# Mutations in a nanobody modelled against an acyl-CoA thioesterase

The target was an acyl-CoA thioesterase from Verrucomicrobiales: MSTPAHQIKRRVEFYETDMAGIVHFTNFFRFMEACEHDFLRTLDHELHGVVEGLETGWPRVNATCDYRAPARFGDELTVSLFVEEVRNRSVRYRFDITKGDTLVAEGRLSVAHVAMTEDGIKAVPLPGELKEKLDDLK

The starting binder was a nanobody (VHH): QVQLVESGGGLVRTGGSLRLSCAASGSTIKRNIVKWYRQAPGLQREWIATIGRRGVVVYASSVEGRFTGSRENEETVYLYLNNLEPEDTAVYYCEVVDRDKDETYWGQGTQVTVSS

Predicted starting complex, target first:
Amino acid sequence: MSTPAHQIKRRVEFYETDMAGIVHFTNFFRFMEACEHDFLRTLDHELHGVVEGLETGWPRVNATCDYRAPARFGDELTVSLFVEEVRNRSVRYRFDITKGDTLVAEGRLSVAHVAMTEDGIKAVPLPGELKEKLDDLK
Amino acid sequence: QVQLVESGGGLVRTGGSLRLSCAASGSTIKRNIVKWYRQAPGLQREWIATIGRRGVVVYASSVEGRFTGSRENEETVYLYLNNLEPEDTAVYYCEVVDRDKDETYWGQGTQVTVSS
């Protein structure tokens, strides 16, 4: 069983809920992304940079979420990030979203490191320092 | 049975510094990620830092820039608390999840009190 590398807490806002009074399913992806971005900020703000004169980025290649229990306006959620898989050109993060001891949702984001070329997007290796940090936290 | 022991807490004035430690016998500290939490009276336990097996540290925003975690030997990790404020008053805990044994270990905690 892995240990979370990063956690954030956030309170559910009214605009994040649906007609049934629970968090709309799509907002869980935003919660996961917010946690990922805060994690990356604490590691290295320059992760999205330039390689050989080409701008780089981190497009999502897969996103999934399994919903276990509802969350409602005013609930405080803990979003826990796990570094699940680190590959040469991509990373997969796993997330647990909890309310107290209750698992509300479990999700995954798979992202690739790419360079923007005239002919389109090309996968490139992870920055070496980032890869070492992610491996250390896996 | 592995036992984690936190130490280094105490009373300090605002702006002061403390060094906390988390120790265990054997290879439990060496082989596993170590996390620091704190719990102020009446509040839920708050994650504050994660220390990777080779010493990479990730911090909660509430302590980033003021606290520094490190692995300085195989049986001990440290958390350096700088520029302390009254809001940092809490019991500080370390946690280890032993992946090989699928077990979680916590210490008893060490009290940090920051006076104005």

Residues are numbered sequentially along each chain, not by an antibody scheme. All structures were computed models, and all binding outcomes were predictions drawn from them rather than measurements.

The site combined the target's N-terminal stretch (Met1 to Gln7), a helix carrying Phe39, Arg41, Thr42 and Leu43, and the C-terminal helix and tail (Glu132 to Lys138). In the starting model, binder residues 53 to 56 of CDR2 hydrogen-bonded through their backbone to target Asp136. Binder Trp47 lay against target His6 and Gln7, and binder Glu64 formed a salt bridge with target Arg41.

## Ile33 to Phe and Val56 to Phe

Following Ile33 to Phe and Val56 to Phe, the nanobody was predicted to bind much more weakly. Ile33 in CDR1 and Val56 in CDR2 had both rested on target Leu137, with Val56 also meeting Lys133 and Asp136. The variant could not be placed reliably. Two aromatic rings may have crowded the same surface, and neither was kept.

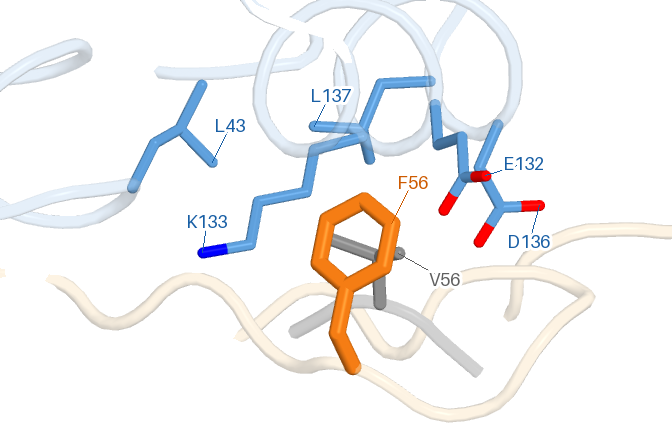
Binder Val56 to Phe near target Lys133, Asp136 and Leu137, with the old side chain gray, the new one orange and target residues blue. Only one of the repeated predictions is pictured each time, with dashes for its possible hydrogen bonds; the text follows the consensus of the predictions, so the two can differ.

## Val56 to Thr and Val97 to Ile

Val56 to Thr with Val97 to Ile produced essentially unaltered predicted binding. Threonine, shaped like valine but bearing a hydroxyl, preserved the packing and added a hydrogen bond to target Asp136. In CDR3, Ile97 touched target Thr3 as valine had. Binder Arg54 lost its salt bridge to Asp136, perhaps offsetting the gain, and the starting design stood.

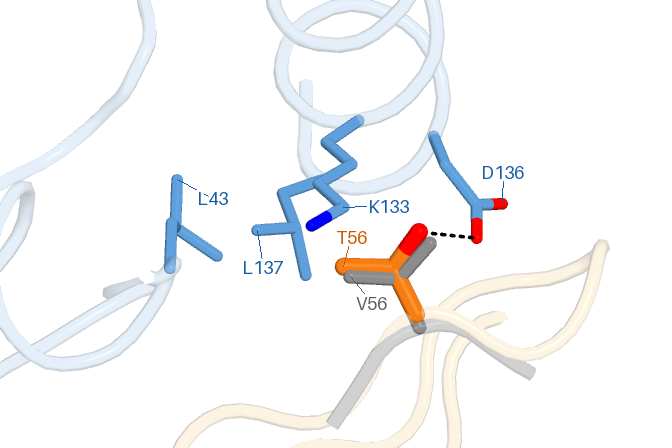
Binder Val56 to Thr beside target Leu43, Lys133, Asp136 and Leu137.

## Thr50 to Trp and Gly55 to Leu

With Thr50 to Trp and Gly55 to Leu, both in CDR2, computed affinity fell far below that of the best design so far. Thr50 had hydrogen-bonded to the backbone of target Ala5, and the Gly55 backbone to Asp136. No dependable complex emerged. Such close approaches probably left little room for large side chains, and the pair was discarded.

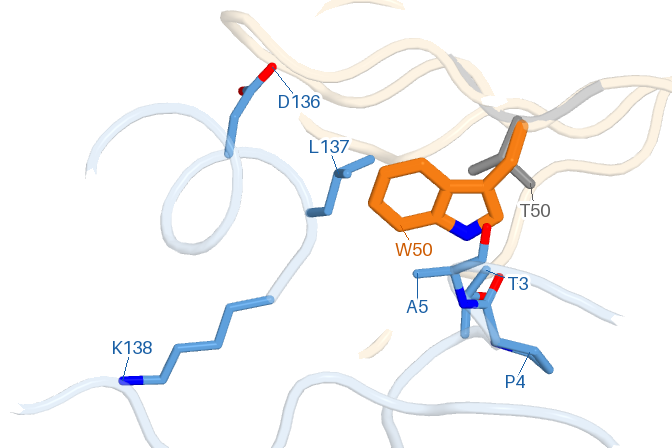
Binder Thr50 to Trp, overlaid on the earlier pose, near target Pro4, Ala5 and Leu137.

## Val58 to Thr

Val58 to Thr appeared to help binding in the model. This CDR2 valine had packed against target His6, Phe39 and Leu137. Threonine stayed against Phe39, met Thr42 and Leu43, and hydrogen-bonded to the backbone of Ala5, while binder Arg99 gained a bond to the backbone of target Lys138. The position seemed to suit a side chain that could both pack and satisfy a backbone polar group. This variant became the best design so far.

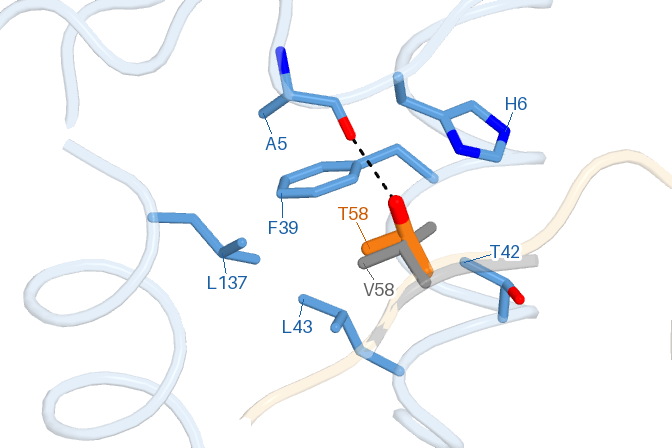
Binder Val58 to Thr among target Ala5, His6, Phe39, Thr42 and Leu43.

## Val56 to Thr and Asp102 to Glu

After Val56 to Thr and Asp102 to Glu, the nanobody was expected to bind more strongly. Thr56 again added a hydrogen bond to target Asp136, whereas CDR3 residue 102 only grazed target Met1 in either form. Binder Ile33 and Val97 gained packing on target Thr3 and Met1 respectively, although binder Lys35 and Glu95 lost hydrogen bonds to Thr3. The new bond was a plausible contributor, but Thr56 was never tested alone. Both mutations were carried forward.

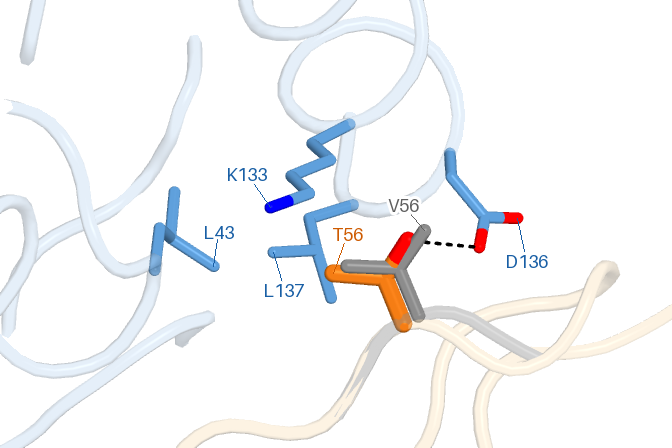
Binder Val56 to Thr with target Lys133, Asp136 and Leu137.

## Arg53 to Lys and Arg99 to Gln

The result of Arg53 to Lys and Arg99 to Gln was tighter predicted binding. Both arginines had hydrogen-bonded to the backbone of target Lys138. Lys53 in CDR2 retained only its backbone bond to Asp136, while Gln99 in CDR3 bonded to the backbone of target Met1. Binder Lys35 gained bonds to target Thr3 and the Pro4 backbone, and binder Thr50 to the Ala5 backbone. A better-seated target N-terminus may explain the gain, and both mutations were retained.

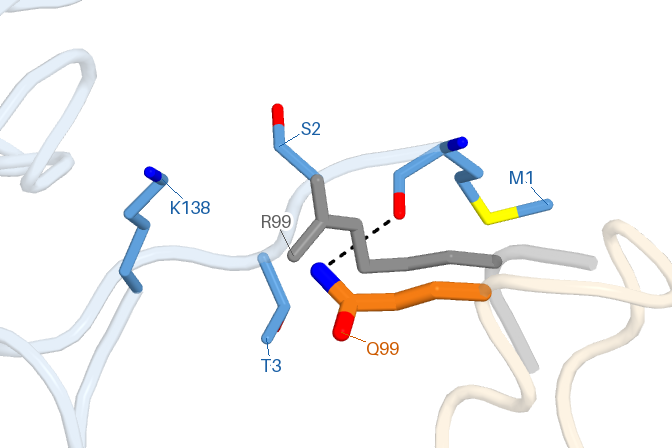
Binder Arg99 to Gln with target Met1, Ser2, Thr3 and Lys138.

## Glu103 to Ala

Relative to the best design so far, Glu103 to Ala neither raised nor lowered modelled affinity appreciably. This CDR3 residue only brushed target Met1 before and after, so its charge apparently mattered little. Binder Thr58 gained a hydrogen bond to target His6, and binder Glu102 lost the packing it had by then acquired on Met1. The mutation was not adopted.

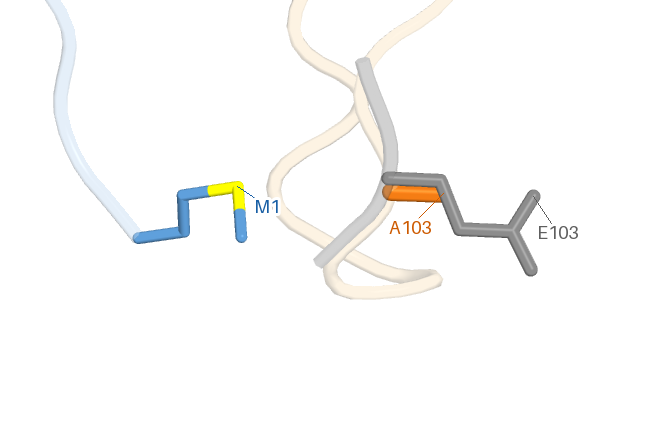
Binder Glu103 to Ala near target Met1.

## Thr56 to Phe and Glu95 to Ala

Thr56 to Phe with Glu95 to Ala seemed to hurt predicted binding severely. The ring reached target Leu43 but gave up threonine's packing and side-chain bond with Asp136. In CDR3, Ala95 lacked even glutamate's slight contact with target Thr3. Binder Thr50 also lost its hold on target Ala5, suggesting a disturbance beyond the mutated positions. Neither change was kept.

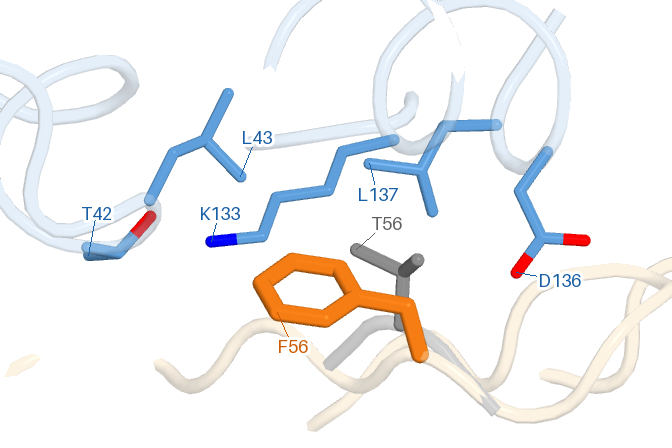
Binder Thr56 to Phe among target Leu43, Lys133, Asp136 and Leu137.

## Val97 to Ile and Thr104 to Ser

Following Val97 to Ile and Thr104 to Ser in CDR3, the nanobody was predicted to bind about as strongly as before. Ile97 kept target Thr3 but lost Met1, and Ser104 lost threonine's marginal contact with Met1. In possible compensation, binder Lys53 bonded to the target Lys138 backbone and binder Arg54 regained its salt bridge with Asp136. The best design so far was unchanged.

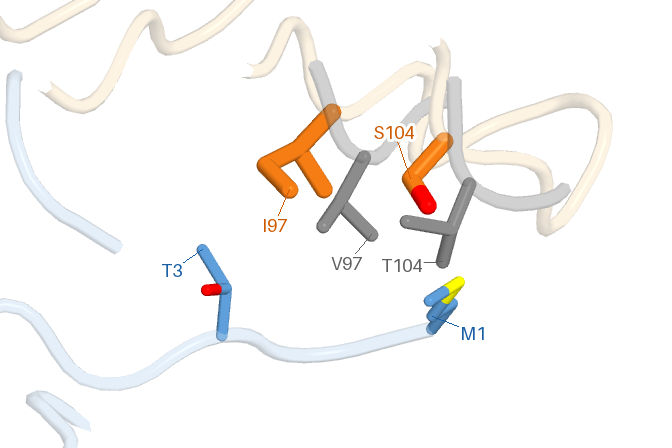
Binder Val97 to Ile and Thr104 to Ser beside target Met1 and Thr3.

## Val97 to Leu and Glu102 to Gly

What Val97 to Leu and Glu102 to Gly produced was far weaker computed binding. The pose shifted: residue 97 moved from target Met1 and Thr3 to Pro4, Ala5 and His6, and residue 102 left Met1 for a backbone bond to Gln7. Binder Lys35 switched partners, and binder Trp47 lost target His6. Either leucine's different branching or glycine's flexibility could have caused the slip. The pair was dropped.

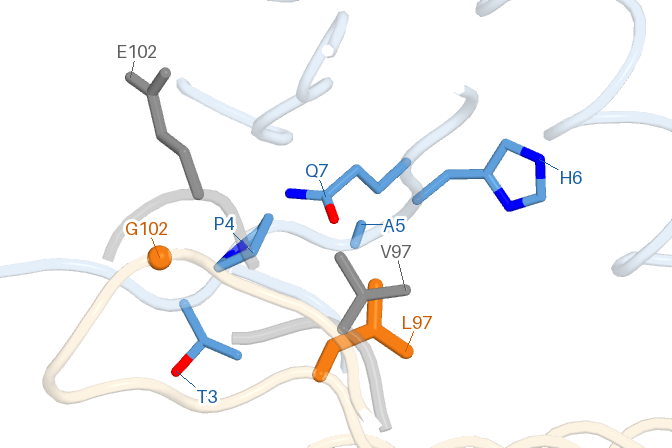
Binder Val97 to Leu and Glu102 to Gly, with the old binder overlaid on the new pose, along target Thr3 to Gln7.

## Arg54 to Gly and Thr56 to Ser

Under Arg54 to Gly and Thr56 to Ser, expected affinity dropped sharply. Gly54 lost arginine's packing on target Asp136 and its bond to the Glu132 backbone. Ser56 kept a side-chain bond to Asp136 but no longer packed on it, and the backbone bonds from binder residues 53, 55 and 56 disappeared. The smaller side chains may have left CDR2 too loose to cradle the aspartate. Neither was retained.

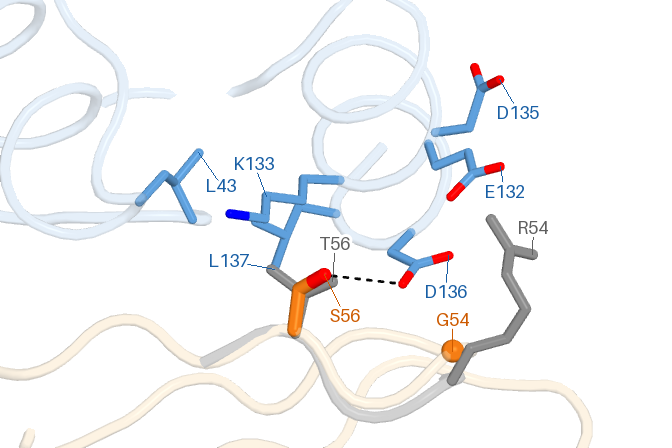
Binder Arg54 to Gly and Thr56 to Ser near target Glu132, Lys133, Asp136 and Leu137.

## Thr56 to Ser and Gln99 to Val

Thr56 to Ser with Gln99 to Val appeared very damaging to predicted binding. Serine lacked the methyl group of a threonine that had packed on the target's C-terminal helix, and valine could not reproduce glutamine's bond to the target Met1 backbone. With no trustworthy pose, their effects could not be separated, and the variant was set aside.

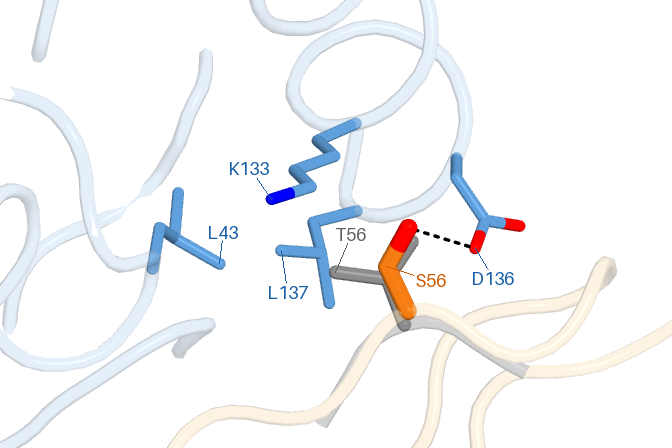
Binder Thr56 to Ser beside target Lys133, Asp136 and Leu137.

## Val97 to Tyr and Gln99 to Leu

After Val97 to Tyr and Gln99 to Leu, the nanobody bound much more weakly in the model. Tyr97 packed on target Met1 but not Thr3, and Leu99 merely skimmed Met1 where glutamine had hydrogen-bonded. Binder Thr50 lost its bond to target Ala5, and binder Glu102 its packing on Met1. Greasier side chains seemed a poor substitute for the earlier fit, and neither was kept.

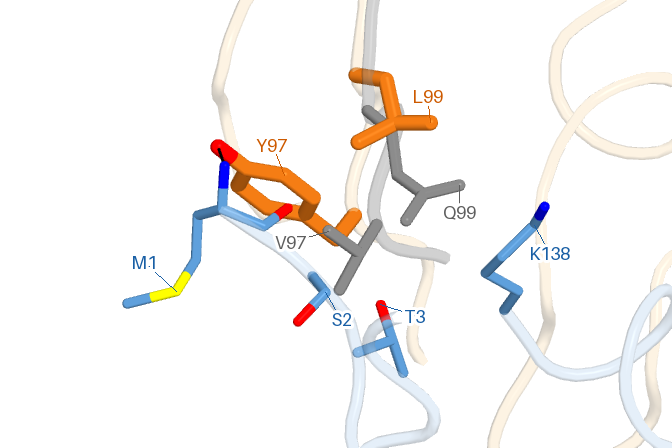
Binder Val97 to Tyr and Gln99 to Leu near target Met1, Ser2 and Thr3.

## Gln99 to Tyr

Gln99 to Tyr alone produced far weaker predicted binding. Where glutamine had bonded to the target Met1 backbone, tyrosine yielded no credible complex. Since arginine had also been tolerated, the position appeared to prefer a flexible polar side chain to a rigid ring. Gln99 remained.

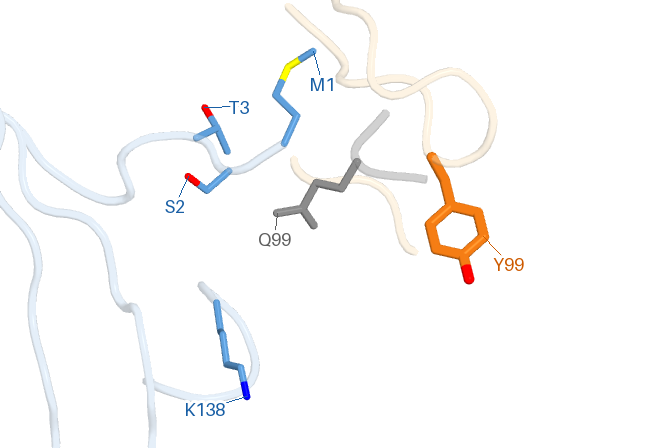
Binder Gln99 to Tyr, overlaid on the earlier pose, near target Met1, Thr3 and Lys138.

## Arg54 to Asn and Gln99 to Ile

With Arg54 to Asn and Gln99 to Ile, computed affinity was greatly lowered relative to the best design so far. The pose was too uncertain to assign contacts. Asparagine may have been too short to replace arginine at target Glu132 and Asp136, and isoleucine offered no polar group to target Met1. The pair was rejected.

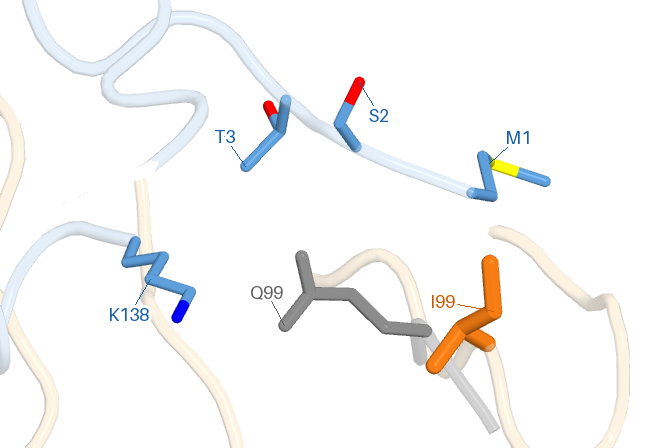
Binder Gln99 to Ile, overlaid on the earlier pose, near target Met1, Thr3 and Lys138.

## Thr58 to Tyr and Glu95 to His

Thr58 to Tyr with Glu95 to His seemed to impair predicted binding heavily, and no convincing pose was found. Thr58 had bonded to target Ala5 while nestling among His6, Phe39, Thr42 and Leu43, a space probably too small for tyrosine. Glu95 had only grazed target Thr3, but its replacement may also have contributed. Neither was adopted.

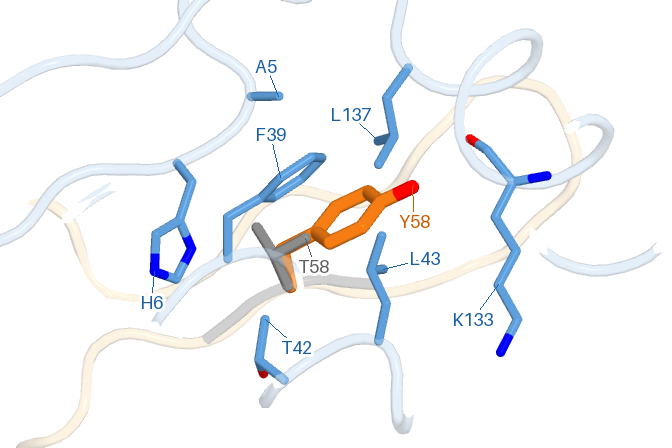
Binder Thr58 to Tyr, overlaid on the earlier pose, among target Ala5, His6, Phe39, Thr42 and Leu43.

## The design and the site

The best design overall carried Arg53 to Lys, Val56 to Thr, Val58 to Thr, Arg99 to Gln and Asp102 to Glu. It was predicted to bind far better than the start, with a confidently modelled interface.

Its sequence was: QVQLVESGGGLVRTGGSLRLSCAASGSTIKRNIVKWYRQAPGLQREWIATIGKRGTVTYASSVEGRFTGSRENEETVYLYLNNLEPEDTAVYYCEVVDQDKEETYWGQGTQVTVSS

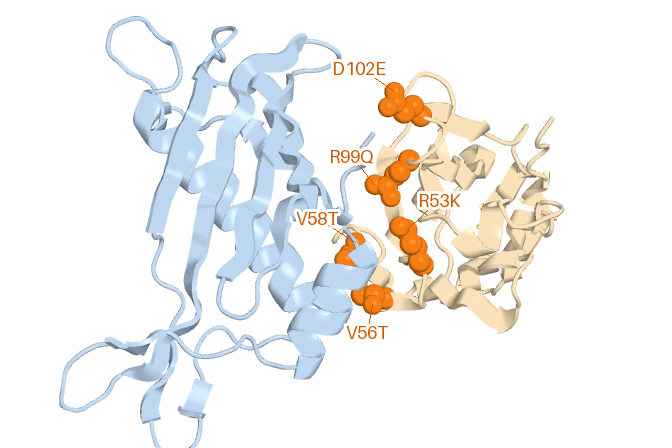
The whole final complex, with the target pale blue, the binder pale orange and the side chains that differ from the start as orange spheres.

The predictions favored a binder that held both ends of the target chain. At the C-terminal helix, they favored a CDR2 backbone wrapped around target Asp136, with a long Arg54, a small Gly55 and a threonine at 56 that both packed and hydrogen-bonded. Threonine at binder position 58, the only gain isolated by a single mutation, linked target Ala5 to the helix bearing Phe39. Binder Ile33, Trp47 and Glu64 supplied flanking contacts.

Along the target's N-terminus, the models favored polar partners at binder Lys35, Thr50 and Gln99, and valine or isoleucine at 97, whereas positions 103 and 104 tolerated smaller residues. They disfavored tyrosine at 99 and, on the evidence of paired mutations only, aliphatic residues there, aromatic rings at 33, 50, 56, 58 or 97, and shortened side chains at 54 or 56.